# Mutating a minibinder against a Flavobacteriales HTH marR-type domain-containing protein

Target sequence: MKKVQIHQNLGYLLTTATNALVTHMQRTILEQQIDVPFEQLRVLMFISNNEGVKQQDICTGLNKVKPGVSRLVDGLVKKKLVEQRSDKTDRRVKNLHITSKGVEVRNHFYPIGLGELKKIETHLGEKETEQLKNHLRKIKEIISNTENNNE

Starting binder: MTIKEQIEELKEAAEEVKNDDDPEQDDFHEVMKKVYRLYKRSKGVISRDDLDDWLNGGYDIEDLDDDEDRKNLKELAEEILEIVDNYDDDDDDD

Predicted starting complex, target first:
Amino acid sequence: MKKVQIHQNLGYLLTTATNALVTHMQRTILEQQIDVPFEQLRVLMFISNNEGVKQQDICTGLNKVKPGVSRLVDGLVKKKLVEQRSDKTDRRVKNLHITSKGVEVRNHFYPIGLGELKKIETHLGEKETEQLKNHLRKIKEIISNTENNNE
Amino acid sequence: MTIKEQIEELKEAAEEVKNDDDPEQDDFHEVMKKVYRLYKRSKGVISRDDLDDWLNGGYDIEDLDDDEDRKNLKELAEEILEIVDNYDDDDDDD
């Protein structure tokens, strides 16, 4: 007898948990009347923590492809939340900086987003939350090592 | 702003996304702001499940250069229009 529990495998659980969290955050943004889509807010937060970052660093840091990141950055620049500056040593490189308007948006969103995550962490428990974070980091490491070893 | 006026604003925004050859997440976000506003006033027109389905579908499109992702965004706009077009303000007064 063969038991197949597709909704219990790791990939299904990771995907559905992520979708539930993203949908929750998107709904929260609408409730709080924030005029910036969630994916742009994620990029804004990354730039805020990594001043002068290049677009490629965002792709790597958020595990997103370049065309998608370019569109998200363009949206932030259009809203004047982020500005691009030419690198002093290579003018073809654009460094990204949060603006004062961007800081206002970050300061509005960050405690709301952190608060929603804190609710989840409180229900899981501190030890269980830390274990989960470590397992997620390990999954990324395992995948990265597999790709490198297949060269 | 009246419910009728909110419905008209939502229809206009959703029509722009539906008819756009190159829709963007910002345009869909504007639609969803109007959806949420109407949702708060009348749960009979827009259910919580509808809201969540549209959020999951519309914001999960990461690469709008993909023809399938653009088709999905237009289909979501059409679903919103269909539900809003069936809204009858007189029924909500009861």

Nothing here was measured: every structure and outcome is a computed prediction.

## Trial 1: p.His29Phe + p.Ile61Ala

Binding after p.His29Phe + p.Ile61Ala was predicted to be stronger, and both were carried forward into the parent sequence, the best design so far. In the binder's second helix, His29 had hydrogen-bonded to the backbone of target Ile34 and lain against Asp35, Val36 and Pro37. Phe29 gave up that bond, kept the packing and added Leu30, plausibly suiting this largely nonpolar patch. Position 61 made no lasting contact, but its contribution could not be separated.

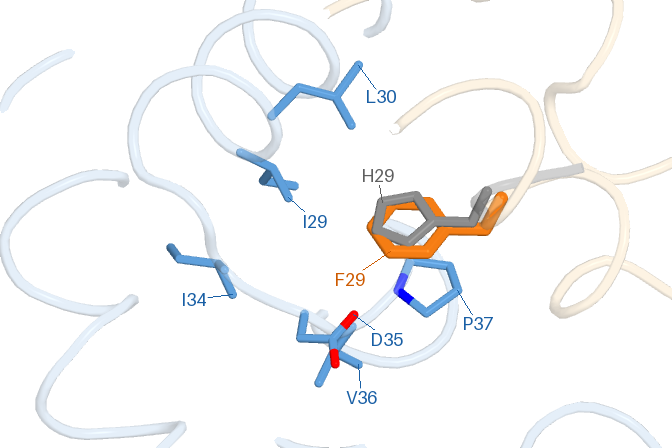
p.His29Phe beside target Leu30 and Ile34 to Pro37, with the old side chain gray, the new one orange and target residues blue. Dashes in these pictures mark polar contacts in a single prediction; the discussion ignores those that don't recur across predictions.

## Trial 2: p.Asp26Glu + p.Phe29His

Comparing p.Asp26Glu + p.Phe29His with the parent sequence, predicted binding heavily favored the parent. Binder Asp26 had formed a hydrogen bond with target Gln40 and a salt bridge with Lys79. The variant could not be placed reliably. Glutamate's extra length may have spoiled that geometry, while histidine made position 29 more polar again.

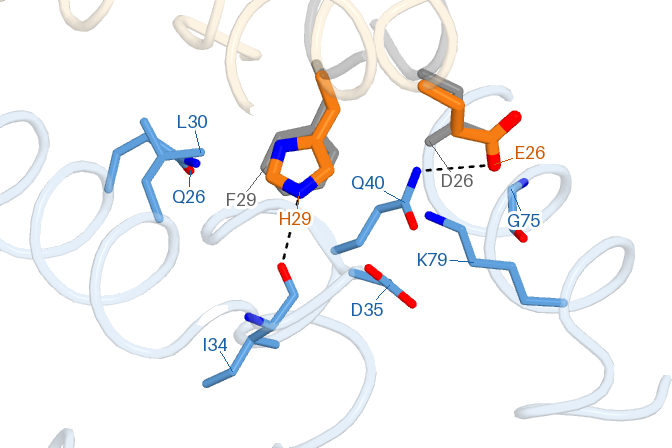
p.Asp26Glu + p.Phe29His near target Leu30, Asp35, Gln40 and Lys79.

## Trial 3: p.Phe29Asn + p.Asp60Ile

Against the parent sequence, p.Phe29Asn + p.Asp60Ile lost badly on predicted affinity. No dependable binding pose emerged. Binder Asp60 had no stable target partner, so suspicion fell mainly, without proof, on replacing the well-packed Phe29 ring with a small amide.

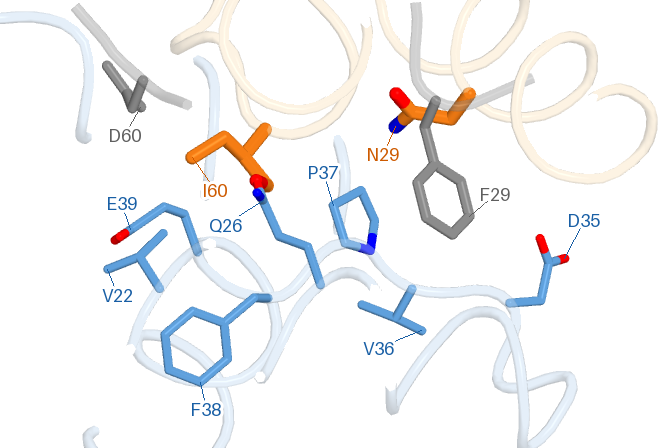
p.Phe29Asn + p.Asp60Ile with target Val22, Gln26 and Asp35 to Glu39.

## Trial 4: p.Leu51Gly + p.Glu62Ala

Binding after p.Leu51Gly + p.Glu62Ala was predicted to be much weaker, with the binder's position left uncertain. In its third helix, Leu51 had rested against target Arg27, whereas Glu62 only grazed Gly68. Glycine removes the side chain and tends to destabilize helices, making it the likelier cause.

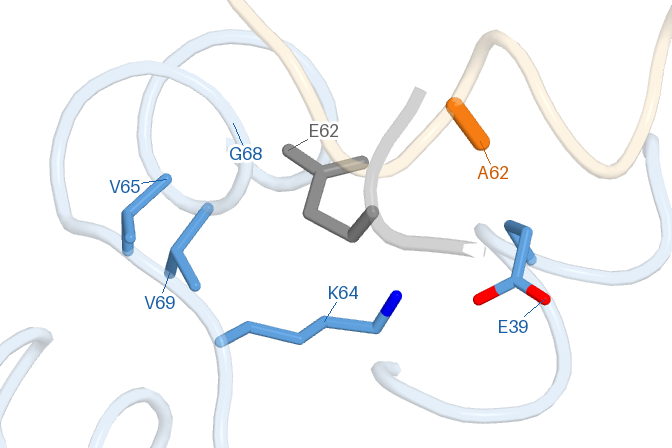
p.Glu62Ala near target Glu39, Lys64 and Gly68, with the variant superposed on the earlier pose.

## Trial 5: p.Glu30Arg + p.Leu55Val

Between p.Glu30Arg + p.Leu55Val and the parent sequence, the parent held a large predicted advantage. No trustworthy complex was obtained, although arginine might have relieved the repulsion between binder Glu30 and target Asp35. Binder Leu55 had packed against target Thr23, Gln26 and Arg27; the shorter, branched valine may have fitted poorly, but either mutation could have been responsible.

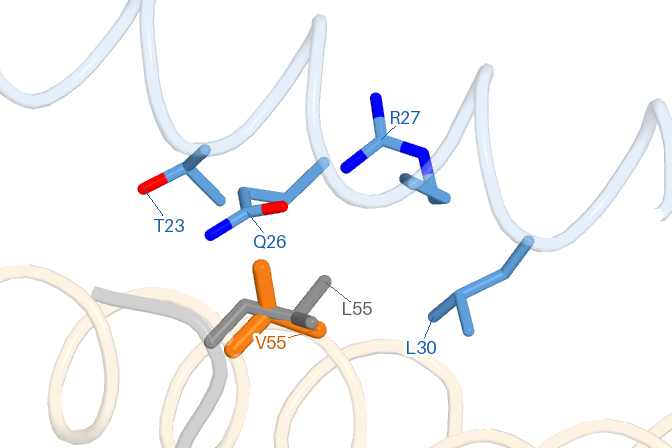
p.Leu55Val facing target Thr23, Gln26, Arg27 and Leu30.

## Trial 6: p.Met32Gln

Against the parent sequence, p.Met32Gln lost on predicted affinity. Binder Met32 had only brushed target Leu30, and glutamine merely brushed Gln26 and Leu30. However, binder Leu51 came away from target Arg27, and Leu55 lost a backbone hydrogen bond with Gln26. Methionine perhaps supported the surrounding packing better than a polar amide.

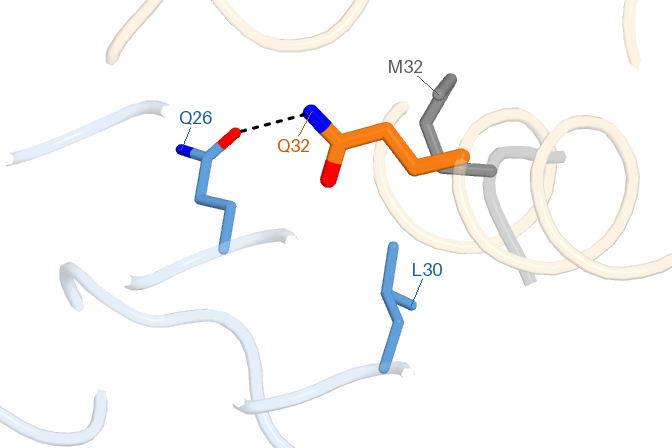
p.Met32Gln next to target Gln26 and Leu30.

## Trial 7: p.Asp26Trp + p.Phe29Val

Binding after p.Asp26Trp + p.Phe29Val was expected to be far weaker. The variant had no reliable placement. Tryptophan could not reproduce the salt bridge from binder Asp26 to target Lys79, and valine offered less surface than Phe29 to target Leu30, Val36 and Pro37. Either change might have sufficed.

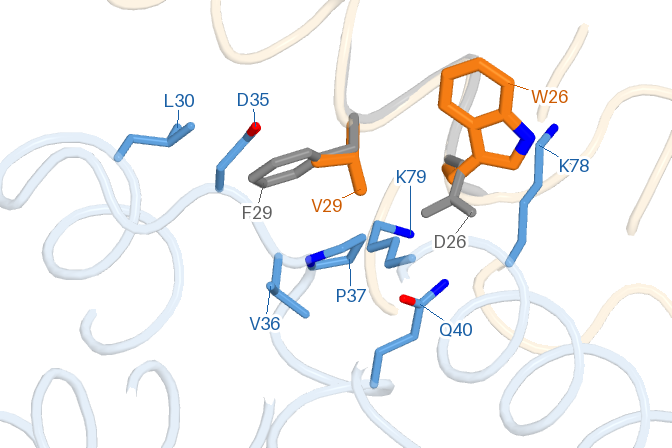
p.Asp26Trp + p.Phe29Val near target Leu30, Pro37, Gln40 and Lys79, with the variant overlaid on the earlier pose.

## Trial 8: p.Glu62Asn + p.Asp69Glu

For p.Glu62Asn + p.Asp69Glu versus the parent sequence, predicted binding strongly favored the variant, which became the new parent. Where binder Glu62 had skimmed target Gly68, Asn62 nestled against Glu39, Gly68 and Leu72. It hydrogen-bonded to Lys64 and the Gly68 backbone, and through its own backbone to Arg71. A short, neutral amide probably fitted better beside acidic Glu39.

In the binder's fourth helix, Asp69 had lacked a steady partner, but the longer Glu69 reached target Arg71, packing against it and forming a salt bridge. Binder Asp66 and the Leu64 backbone also engaged that arginine. Neither mutation could be credited alone.

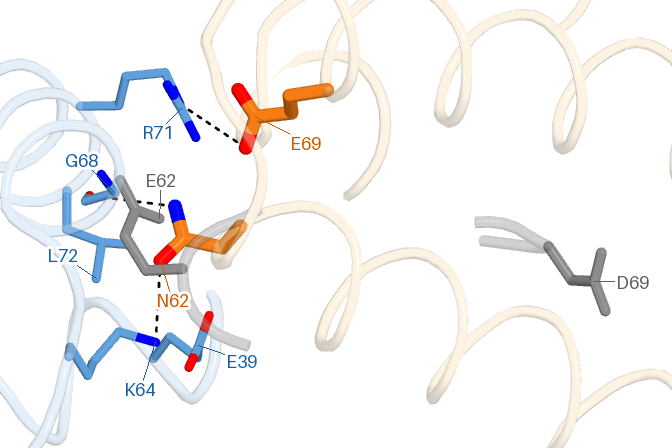
p.Glu62Asn + p.Asp69Glu among target Glu39, Lys64, Gly68, Arg71 and Leu72, with the old binder superposed on the new pose.

## Trial 9: p.Leu64Ile

Against the parent sequence, p.Leu64Ile came out behind on predicted affinity. This binder loop residue lost its backbone hydrogen bond to target Arg71, and nearby Asn62 lost its hold on target Lys64 and Gly68. Leucine may have helped maintain a loop shape that presented both positions to the target.

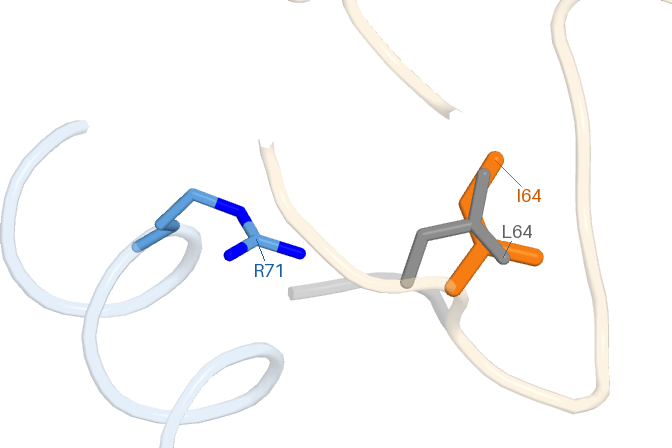
p.Leu64Ile near target Arg71.

## Trial 10: p.Leu55Phe

Binding after p.Leu55Phe was predicted to be weaker. Binder Leu55 had lain against target Gln26 and Leu30; phenylalanine added Arg27 and a backbone hydrogen bond to Gln26. Yet binder Arg48 and Leu51 lost their packing with Arg27, and Phe29 lost target Ile29. The ring apparently gained contact at its neighbors' expense, suggesting a site sized for leucine.

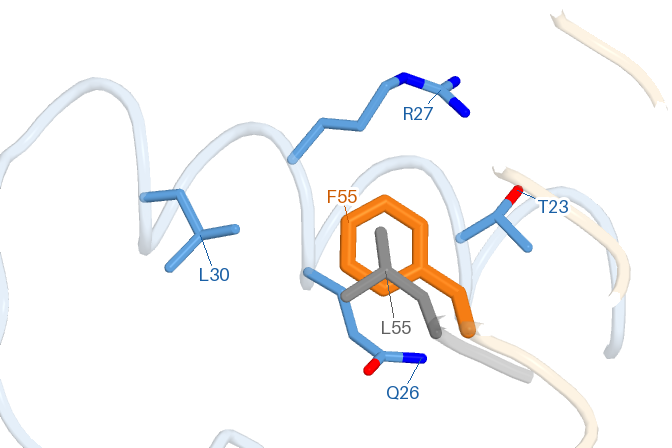
p.Leu55Phe against target Gln26, Arg27 and Leu30.

## Trial 11: p.Asn56Leu

Comparing p.Asn56Leu with the parent sequence, the predicted advantage went to the variant, so the mutation was kept. Binder Asn56 had hydrogen-bonded to target Thr23, whereas leucine packed against both Asn19 and Thr23. Covering this helical surface seemingly outweighed a hydrogen bond that water could also supply. Elsewhere, binder Tyr36 gained contact with target Arg27, while Tyr59 lost a hydrogen bond to Arg42.

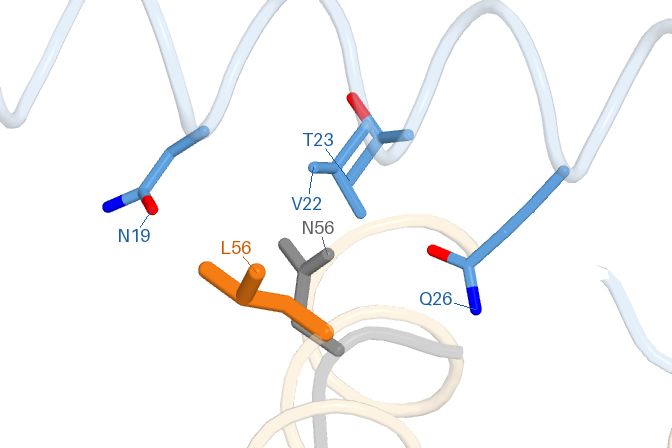
p.Asn56Leu alongside target Asn19 and Thr23.

## Trial 12: p.Leu56Glu + p.Tyr59Phe

Against the parent sequence, p.Leu56Glu + p.Tyr59Phe lost on computed affinity. Binder Glu56 traded leucine's packing for a hydrogen bond to target Asn19. Phe59 retained tyrosine's packing with target Val22, Phe38 and Glu39 and added Gln26, but, lacking the hydroxyl, lost the hydrogen bond to Glu39. Both losses could have mattered.

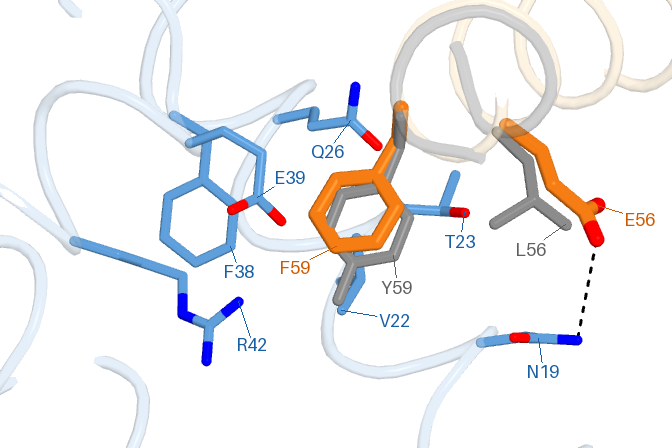
p.Leu56Glu + p.Tyr59Phe with target Asn19, Val22, Thr23, Phe38 and Glu39.

## Trial 13: p.Asp66Leu + p.Asp89Gly

Binding after p.Asp66Leu + p.Asp89Gly was modelled as weaker. Binder Asp66 had formed a salt bridge with target Arg71, which leucine scarcely reached. Position 89 had no persistent contact in either form, so the lost charge pair was the likelier explanation.

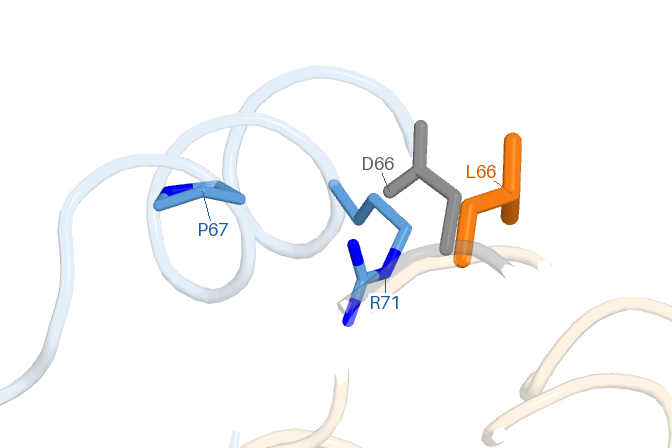
p.Asp66Leu near target Pro67 and Arg71.

## Trial 14: p.Asp53His

Between p.Asp53His and the parent sequence, predicted binding was roughly tied, and the parent was retained. Neither side chain at this position in the binder's third helix engaged the target steadily, which probably explained the tolerance.

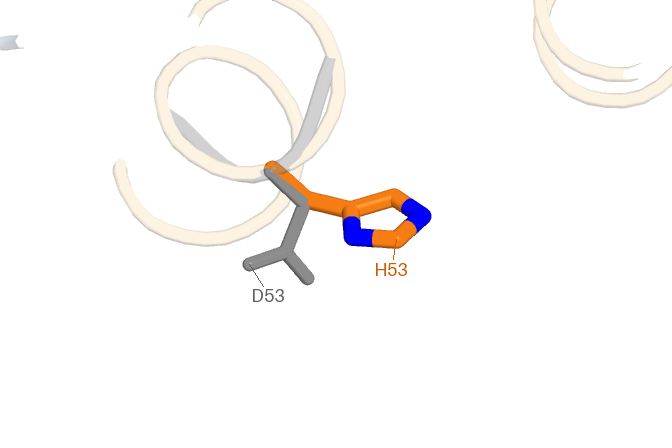
p.Asp53His, with no target residue close enough to draw.

## Trial 15: p.Tyr36Arg + p.Leu64Glu

Against the parent sequence, p.Tyr36Arg + p.Leu64Glu fell far behind on predicted affinity. Binder Tyr36 had packed against target Arg27, Leu30 and Glu31 and hydrogen-bonded to Glu31. Arg36 lost Arg27 and formed a salt bridge with Glu31, but binder Lys40 lost its own, so the charge pair may simply have changed hands. Binder Glu64, like isoleucine earlier, lost the backbone bond to target Arg71. The two effects could not be separated.

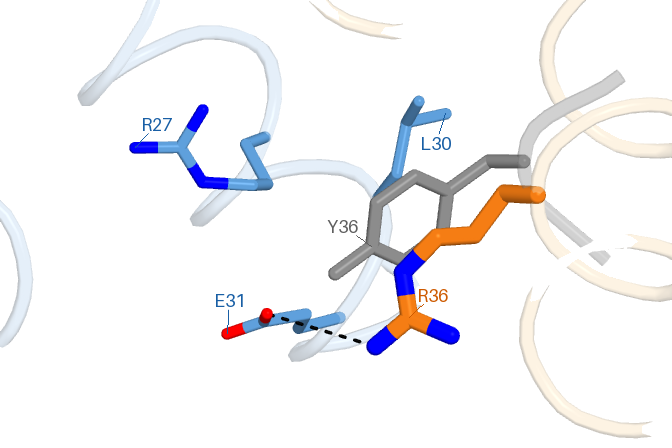
p.Tyr36Arg beside target Arg27, Leu30 and Glu31.

## The final design

The best design came from trial 11 and carried p.His29Phe + p.Asn56Leu + p.Ile61Ala + p.Glu62Asn + p.Asp69Glu. It was predicted to bind far better than the starting binder, with a confidently modelled interface.

Final sequence: MTIKEQIEELKEAAEEVKNDDDPEQDDFFEVMKKVYRLYKRSKGVISRDDLDDWLLGGYDANDLDDDEERKNLKELAEEILEIVDNYDDDDDDD

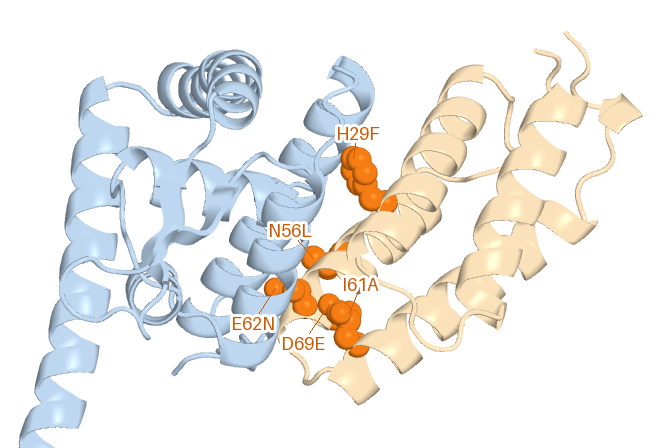
The final complex, with the target pale blue, the binder pale orange and side chains that differ from the start as orange spheres.

## What this target wants

Along the target surface from Asn19 to Glu39, the predictions favored well-fitted nonpolar and aromatic binder side chains: Phe29 against Leu30, Val36 and Pro37; leucines at 51, 55 and 56 along the helix bearing Thr23 and Arg27; and tyrosines at 36 and 59, each able to hydrogen-bond to a target glutamate.

Around the target's basic residues, they favored polar partners: binder Asp26 for Lys79, Asp66 and Glu69 for Arg71, and the compact Asn62 near Lys64 and Gly68.

They argued against smaller or polar residues at binder position 29, resizing Leu55, removing the acids at 26 and 66, and replacing Met32 or Leu64, whose side chains seemed to matter indirectly. Many of these preferences rested on paired mutations; the most direct evidence was for Met32 and the leucines at 55, 56 and 64.